Side-chain swaps in a nanobody modelled against a DUF6683 family protein

The target is a DUF6683 family protein from Halomonas desiderata: MASQFDELLRYNQMDPTDLADALTAYTVVMWLVANDRLDGQSDPARLKAVSEQIGPQFRAAPELRSLSPEQRAAEYERVAAMSLYGIAAYTAFEQKGDRSAKAELQAAAQESMQRVGWDLAALDITHRGFKPRR

The starting nanobody, numbered sequentially like the target: QVQLQESGGGLVQAGDSLRLSCTTSGSIFRLLEVGWFRQAPGEEREFGASITASGRTNYADSVKGRFTISRDNAKNTVYLQMNSLKAEDTAVYYCAARHILSLNRGGEYPYWGQGTQVTVSS

Co-folded model of the target and the binder:
């Protein structure tokens, strides 16, 4: 059946066959984890604005448009796994009050995105999408 | 698809306690924030309590200190423990759920149960 990540994308009116949508969701999850905003504190309107900002950027990216079907499938599986792990780990560590484990998860989220050029700690969300944090 | 089923409602006396259950039929329960709402005859549906995926709780002022919301991830169930019940608590109680991650959707609850009647006699 559909995976939990496919259901997450469909719940958000996104296409589980679209790698750009998968990368969009992944980027937002990593930002929310890194900034301690995943559970109960997110602003849906601002997150929608971020999705509308970064989705087209992923869709237009030459490095993504040049991937083979096999490479796309592999990348989809990777971001699905990372997204679901980030959510599950964050919520479990929050529930347990395990600050050390949560901090390690947050650092990993920040590091993984910095490798592809996103400094999550340097970004805020606004009604116009991501903006540099002061 | 998320389906929600309430249970545990009934007729009780003022001062009694009652525990409501909301069970999900989906594989994504651990990703859900669940809330309890209630609607008395002739009134608008009002928020009672909510619990996030990590277990953070929020309560309406009218029920603080008397109601406790909790979740059991192993049973895919959210509970509402209602203590010191009053006649004013008489209502149909609904559970509702939404995903922890909402990107292209408002903060509304898209999943609702059918409701369970709680009647508190004085």
């Amino acid at each position: 059946m559909a995976s939990q990540f496919d259901e997450l994308l469909r719940y958000n009116q996104m296409d589980p066959t679209d790698l750009a949508d998968a990368l969009t969701a992944y980027t937002v999850v990593m930002w929310l984890v890194a900034n301690d905003r995943l559970d109960g504190q997110s602003d849906p309107a601002r997150l929608k604005a971020v999705s509308e900002q970064i989705g087209p950027q992923f869709r237009a990216a030459p490095e993504l448009r040049s991937l083979s079907p096999e490479q796309r499938a592999a990348e989809y599986e990777r971001v699905a796994a990372m997204s679901l792990y980030g959510i599950a780990a964050y919520t479990a560590f929050e529930q347990k009050g395990d600050r050390s484990a949560k901090a390690e998860l947050q650092a990993a989220a920040q590091e993984s995105m910095q490798r592809v050029g996103w400094d999550l700690a340097a970004l805020d969300i606004t009604h116009r999408g991501f903006k540099p944090r002061r | 698809q998320v389906q929600l089923q309430e249970s545990g409602g009934g007729l009780v006396q003022a001062g009694d306690s009652l525990r409501l259950s909301c069970t999900t039929s989906g594989s994504i329960f651990r990703l859900l924030e669940v809330g309890w709402f209630r609607q008395a005859p002739g009134e608008e549906r009002e928020f009672g309590a909510s619990i996030t995926a990590s277990g953070r709780t929020n309560y309406a002022d009218s029920v603080k200190g008397r109601f406790t919301i909790s979740r059991d991830n192993a049973k895919n169930t959210v509970y509402l423990q209602m203590n010191s019940l009053k006649a004013e608590d008489t209502a149909v109680y609904y559970c509702a759920a939404r995903h922890i991650l909402s990107l292209n959707r408002g903060g509304e609850y898209p999943y609702w149960g059918q409701g369970t009647q709680v009647t508190v006699s004085s």

All structures and binding outcomes here come from computation, and none has been measured.

The first step is I100K, in the binder's CDR3. Of the starting design, which serves as the baseline, and this variant, the baseline is predicted to be by far the better binder. I100 rests against target L38 and D39, whereas with lysine the model cannot place the binder reliably. A positive charge might seem suited to D39, but the cost of shedding its water beside L38 probably outweighs any attraction.

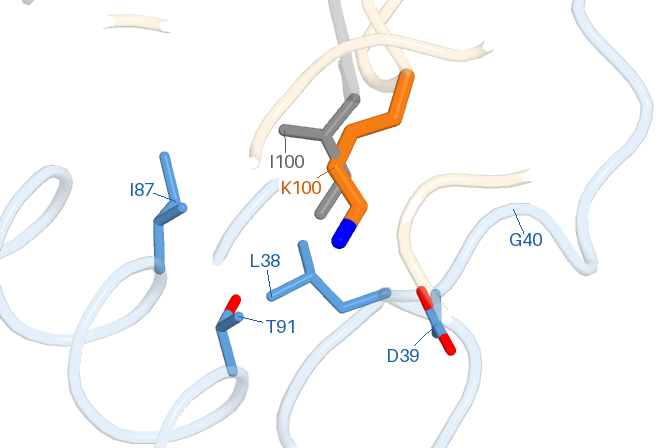
I100K near target L38, D39 and I87, with the old side chain gray, the new one orange and target residues blue. Only one of the repeated predictions is pictured each time, with dashes for its possible hydrogen bonds; some don't hold up in repeat predictions, and the text doesn't count them.

The paired swap L31M/S102V appears inconsequential for predicted binding. In CDR1, L31 only grazes target Q4 and I87, while methionine lies against Q4 and L84. In CDR3, valine firms up the serine's faint contact with target P44. Binder L103 and N104 add hydrogen bonds, but I100 loses its hold on target L38 and D39. Gains and losses may cancel, and the baseline stands.

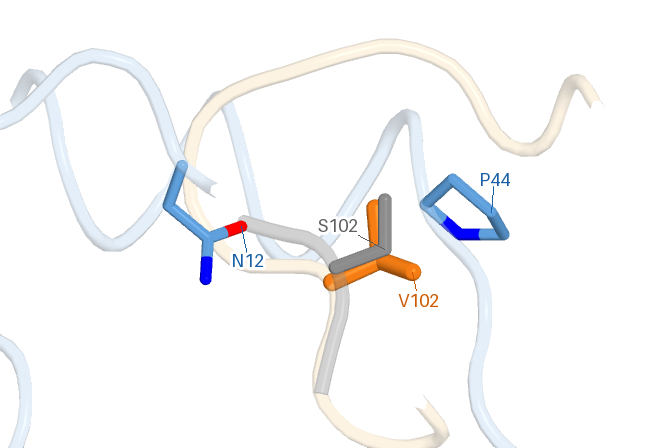
S102V beside target N12 and P44.

The binder bearing R105M/G107T, both in CDR3, is predicted to engage the target less tightly than the baseline does. R105 lies against target Y11 and hydrogen-bonds to its backbone. Methionine keeps the packing but lacks a side-chain donor, and the bond disappears. Threonine, like the glycine before it, hardly reaches target P44. The lost bond is a plausible cause, though the pair leaves each swap's share unknown.

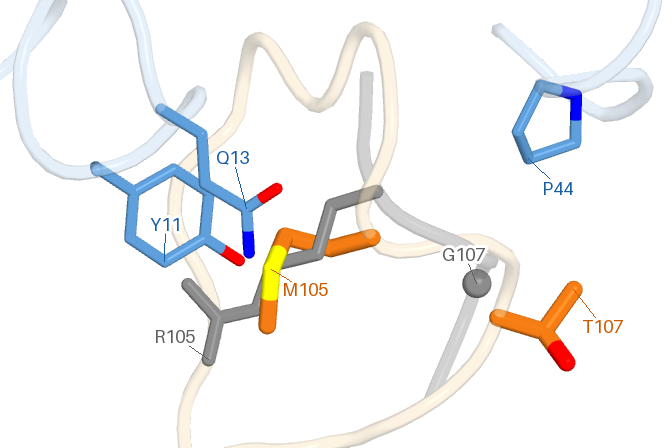
R105M/G107T with target Y11, Q13 and P44.

Modelled binding under L101F/L103R is severely impaired. In the baseline, L101 meets target L8 and V29, and L103 nestles among target N12, M14, A25, V28 and L47. Both leucines hydrogen-bond through their backbones to N12, and L103 also pairs with the backbone of target K48. The variant has no dependable bound arrangement. Phenylalanine may be too bulky, or arginine too polar for so greasy a site, or both.

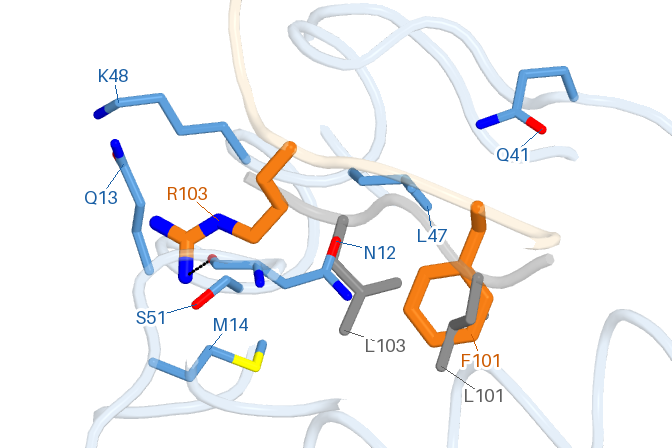
L101F/L103R with target N12, M14, L47 and K48.

Between the baseline and the L31R/L103Q variant, the prediction strongly favors the baseline. Again no trustworthy complex emerges. L31 is peripheral here, whereas L103 is surrounded by largely nonpolar side chains that offer a glutamine amide few partners. That makes position 103 the likelier cause, although the arginine may contribute.

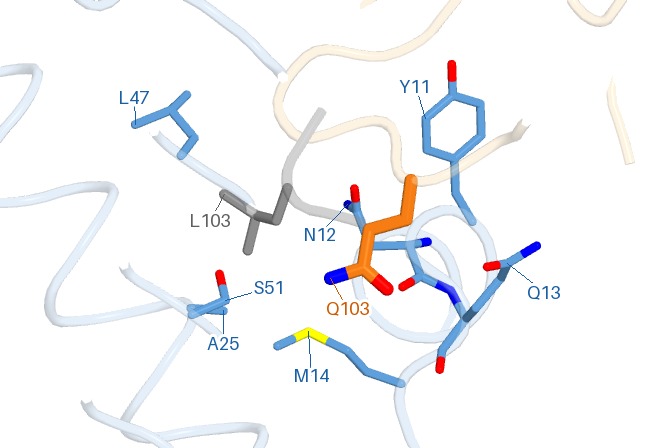
L103Q, with the variant laid onto the baseline's pose, near target N12, M14, A25 and L47.

S27N/L101I appears beneficial to binding in the model. In CDR1, S27 merely brushes target Q4 and E7, but asparagine settles against Q4 with a backbone hydrogen bond. I101 retains the leucine's contacts with target L8, V29 and N12 and also reaches L38 and I87, suggesting that its branching suits this hydrophobic surface. Binder N104 gains a backbone bond to target N12, while I100 gives up L38 and D39. Either swap could account for the gain, and both enter the new baseline.

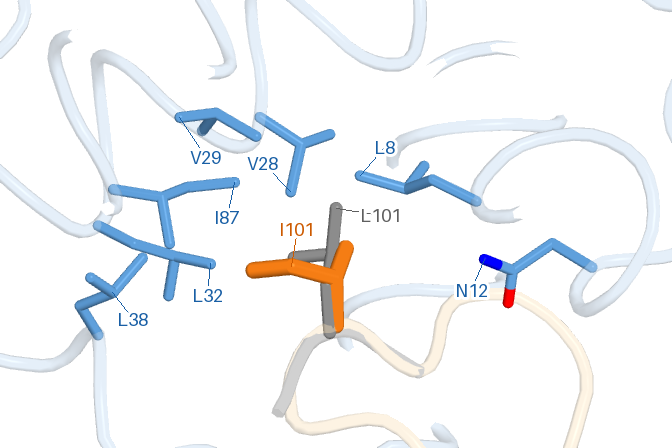
L101I among target L8, V29, L38 and I87.

With G107A, the binder is expected to engage the target about as tightly as the baseline does. Glycine has no steady partner, and alanine only skims target P44. The added methyl group seems to have little to gain or disturb, and it is not kept.

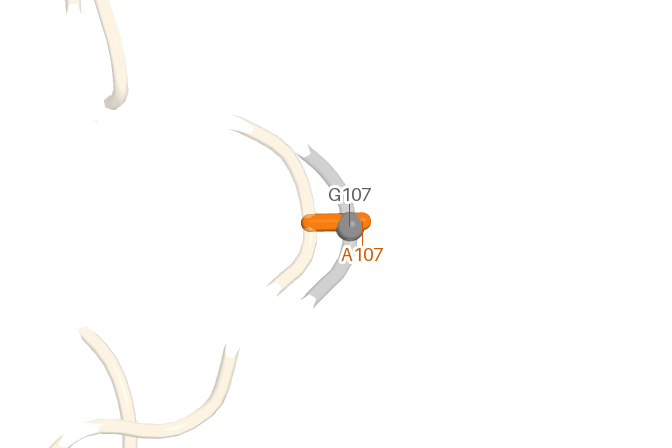
G107A, with no target residue close enough to be drawn.

Predicted binding under L103S is greatly impaired. The leucine fits against target N12, M14, A25 and V28, and with serine the binder's position becomes uncertain. Serine could in principle make the same backbone bonds, so the side chain probably holds the loop in place for them. This isolated swap, alongside the arginine and glutamine variants, points to a need for nonpolar bulk at 103.

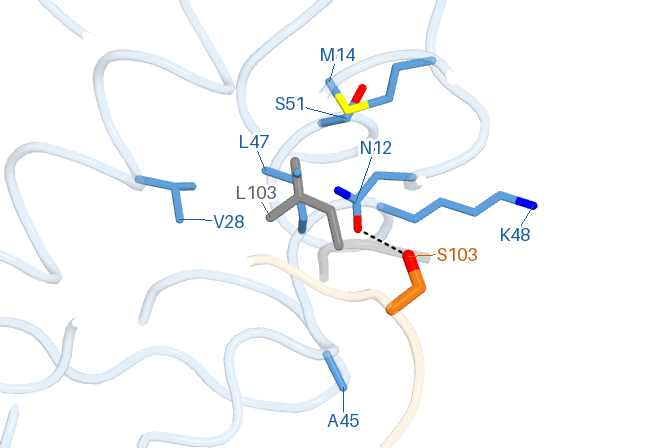
L103S near target N12, M14, V28 and L47.

Of the baseline and the CDR3 variant R98K/I101V, neither is computed to be the better binder. Lysine stays as marginal to target Y11 as arginine is. The shorter valine keeps target L8, V29, I87 and the backbone bond to N12 but lets go of L38, which binder I100 takes up. Binder N104 loses its backbone bond to N12. The site seems to tolerate a smaller branched residue, perhaps because a neighbor compensates. The baseline is unchanged.

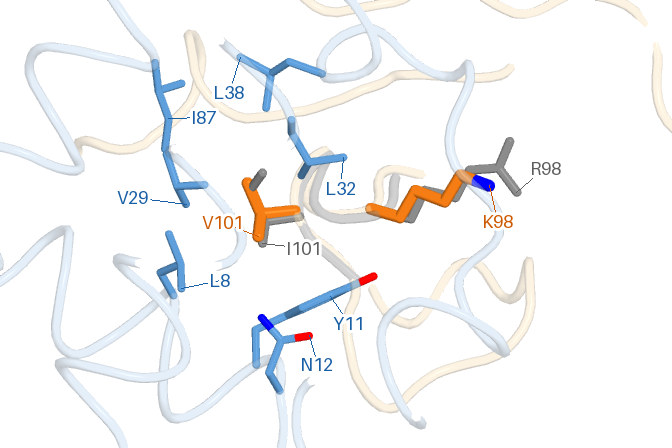
R98K/I101V with target L8, Y11, V29, L38 and I87.

S102W appears highly detrimental to predicted binding. The serine lies just within reach of target Y11, N12, P44 and L47. Tryptophan leans on target Q41 and P44 and forms a backbone hydrogen bond to Q41, and binder L31 picks up target L84. However, binder R105 loses its bond to the Y11 backbone. Making room for the large ring may distort CDR3 at a cost the new contacts cannot repay.

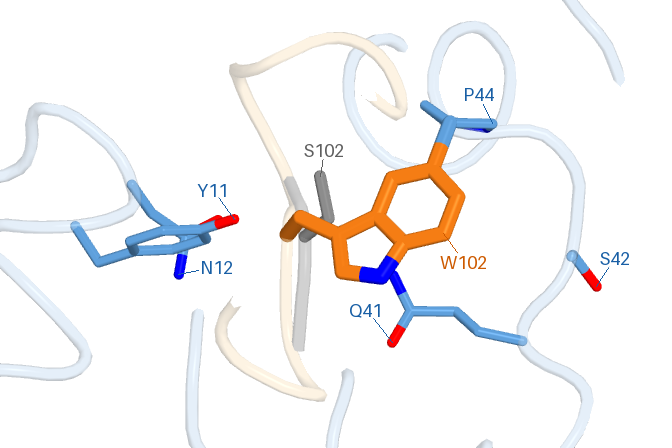
S102W beside target N12, Q41 and P44.

The binder bearing L31M alone is modelled to engage the target more tightly than the baseline does. Leucine now rests on target I87, and the longer, more flexible methionine spans both I87 and L84, presumably covering more of this nonpolar patch. Its earlier appearance brought no net gain, perhaps because of the accompanying S102V or the different background. M31 joins the baseline.

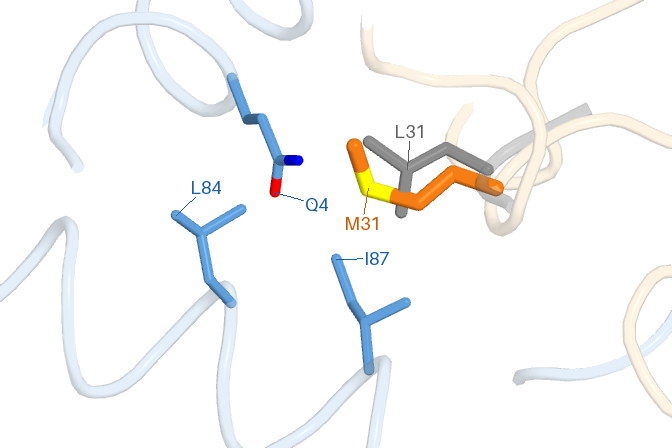
L31M with target Q4, L84 and I87.

Computed binding under P110G, in CDR3, is improved. Proline's ring sits against target Y11, and glycine trades that packing for a backbone hydrogen bond to the same residue. Glycine has a free amide hydrogen and more freedom to turn, which may let the loop resettle. Binder E108 gains a backbone bond to Y11 as H99 loses its own. Binder V2 and I100 reach target E7 and I87, respectively, while binder S54 leaves target T91. G110 is carried forward.

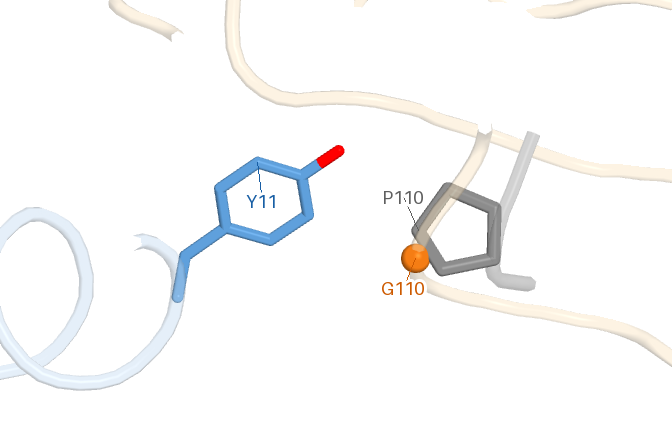
P110G beside target Y11.

Set against the I100Y variant, the baseline is the better predicted binder. Isoleucine lies between target L38 and I87, while tyrosine keeps L38 and exchanges I87 for G40. Despite added packing along CDR3, binder M31 loses target L84 and I87, and T52 in CDR2 loses its hydrogen bond to target D39. The ring may push the neighboring loops away. As with lysine, a longer, more polar residue seems a poor fit.

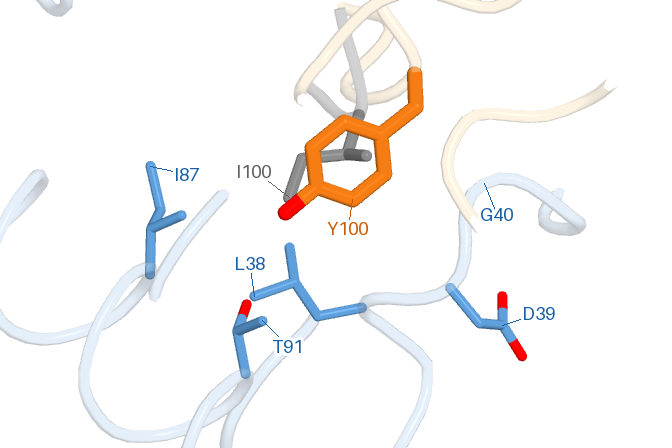
I100Y among target L38, G40 and I87.

S102G appears detrimental to binding in the prediction. Serine has only fleeting contact with target Y11, N12, P44 and L47, and glycine remains similarly loose beside N12 and L47. The contacts do not explain the decline. Glycine may add unhelpful flexibility between the binder's anchors I101 and L103.

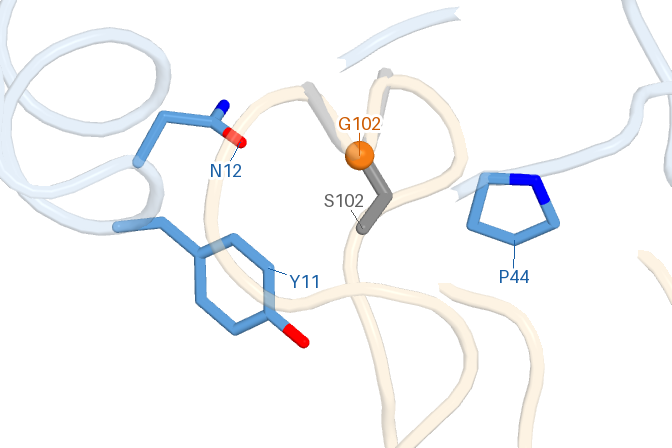
S102G near target Y11, N12 and P44.

Carrying N104Q, the binder is predicted to hold the target about as tightly as the baseline does. Asparagine hydrogen-bonds to target N12 through both backbone and side chain. The longer glutamine instead lies against N12 and bonds to target S51. Binder S54 regains target T91, while I100 loses I87 and I101 loses L38. One polar arrangement seems to stand in for another, and N104 stays.

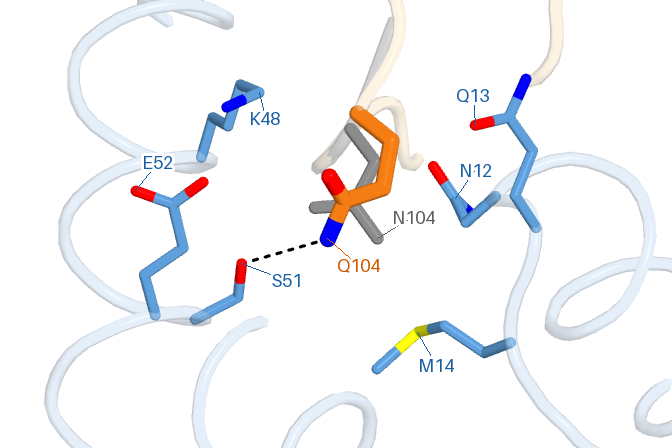
N104Q with target N12, M14 and S51.

Modelled binding under I28F, in CDR1, is impaired. Isoleucine rests on target Q4 and E7, and phenylalanine extends this to S3. Binder A53 and S54 gain target T91, but V2 loses target E7, M31 loses Q4, and S54 loses its backbone bond to D39. The larger ring may shift the binder enough to spoil contacts elsewhere, and it is not kept.

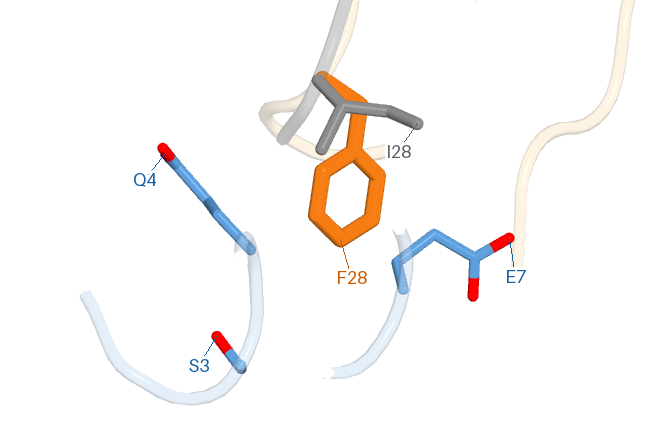
I28F beside target S3, Q4 and E7.

The best design overall carries S27N/L31M/L101I/P110G. It is predicted to bind far better than the starting nanobody, with a confidently modelled interface.

Its sequence is: QVQLQESGGGLVQAGDSLRLSCTTSGNIFRMLEVGWFRQAPGEEREFGASITASGRTNYADSVKGRFTISRDNAKNTVYLQMNSLKAEDTAVYYCAARHIISLNRGGEYGYWGQGTQVTVSS

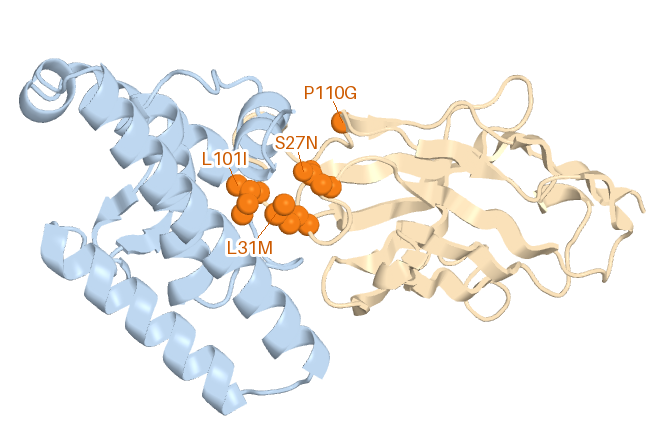
The whole final complex, with the target pale blue, the binder pale orange and the side chains that differ from the start as orange spheres.

The predictions favor a binder whose CDR3 lays aliphatic side chains into the target's helical surface. Leucine at binder position 103 fills the site around target M14, A25, V28 and L47, with backbone bonds to N12 and K48. Isoleucine at 101 covers target L8, V29, L38 and I87, with valine apparently tolerated. Isoleucine at 100 and methionine at 31 extend this nonpolar contact across target L38, L84 and I87.

Polar contacts surround that core. Target Y11 draws packing from binder H99, R105 and Y111 and hydrogen bonds from R105, E108 and G110, with glycine favored over proline at 110. Either asparagine or glutamine serves at binder 104, beside target N12. In CDR2, T52, A53 and S54 hydrogen-bond to target D39 and R56 forms a salt bridge with target E94, though these positions are not varied. Binder N27 and I28 cover target Q4.

The models disfavor polar or charged residues at binder 103, lysine or tyrosine at 100, phenylalanine at 28, and both tryptophan and glycine at 102, where a small side chain suits best. They also suggest keeping arginine at 105, although it is replaced only as part of a pair. A larger side chain is favored only when it adds contact without unseating its neighbors.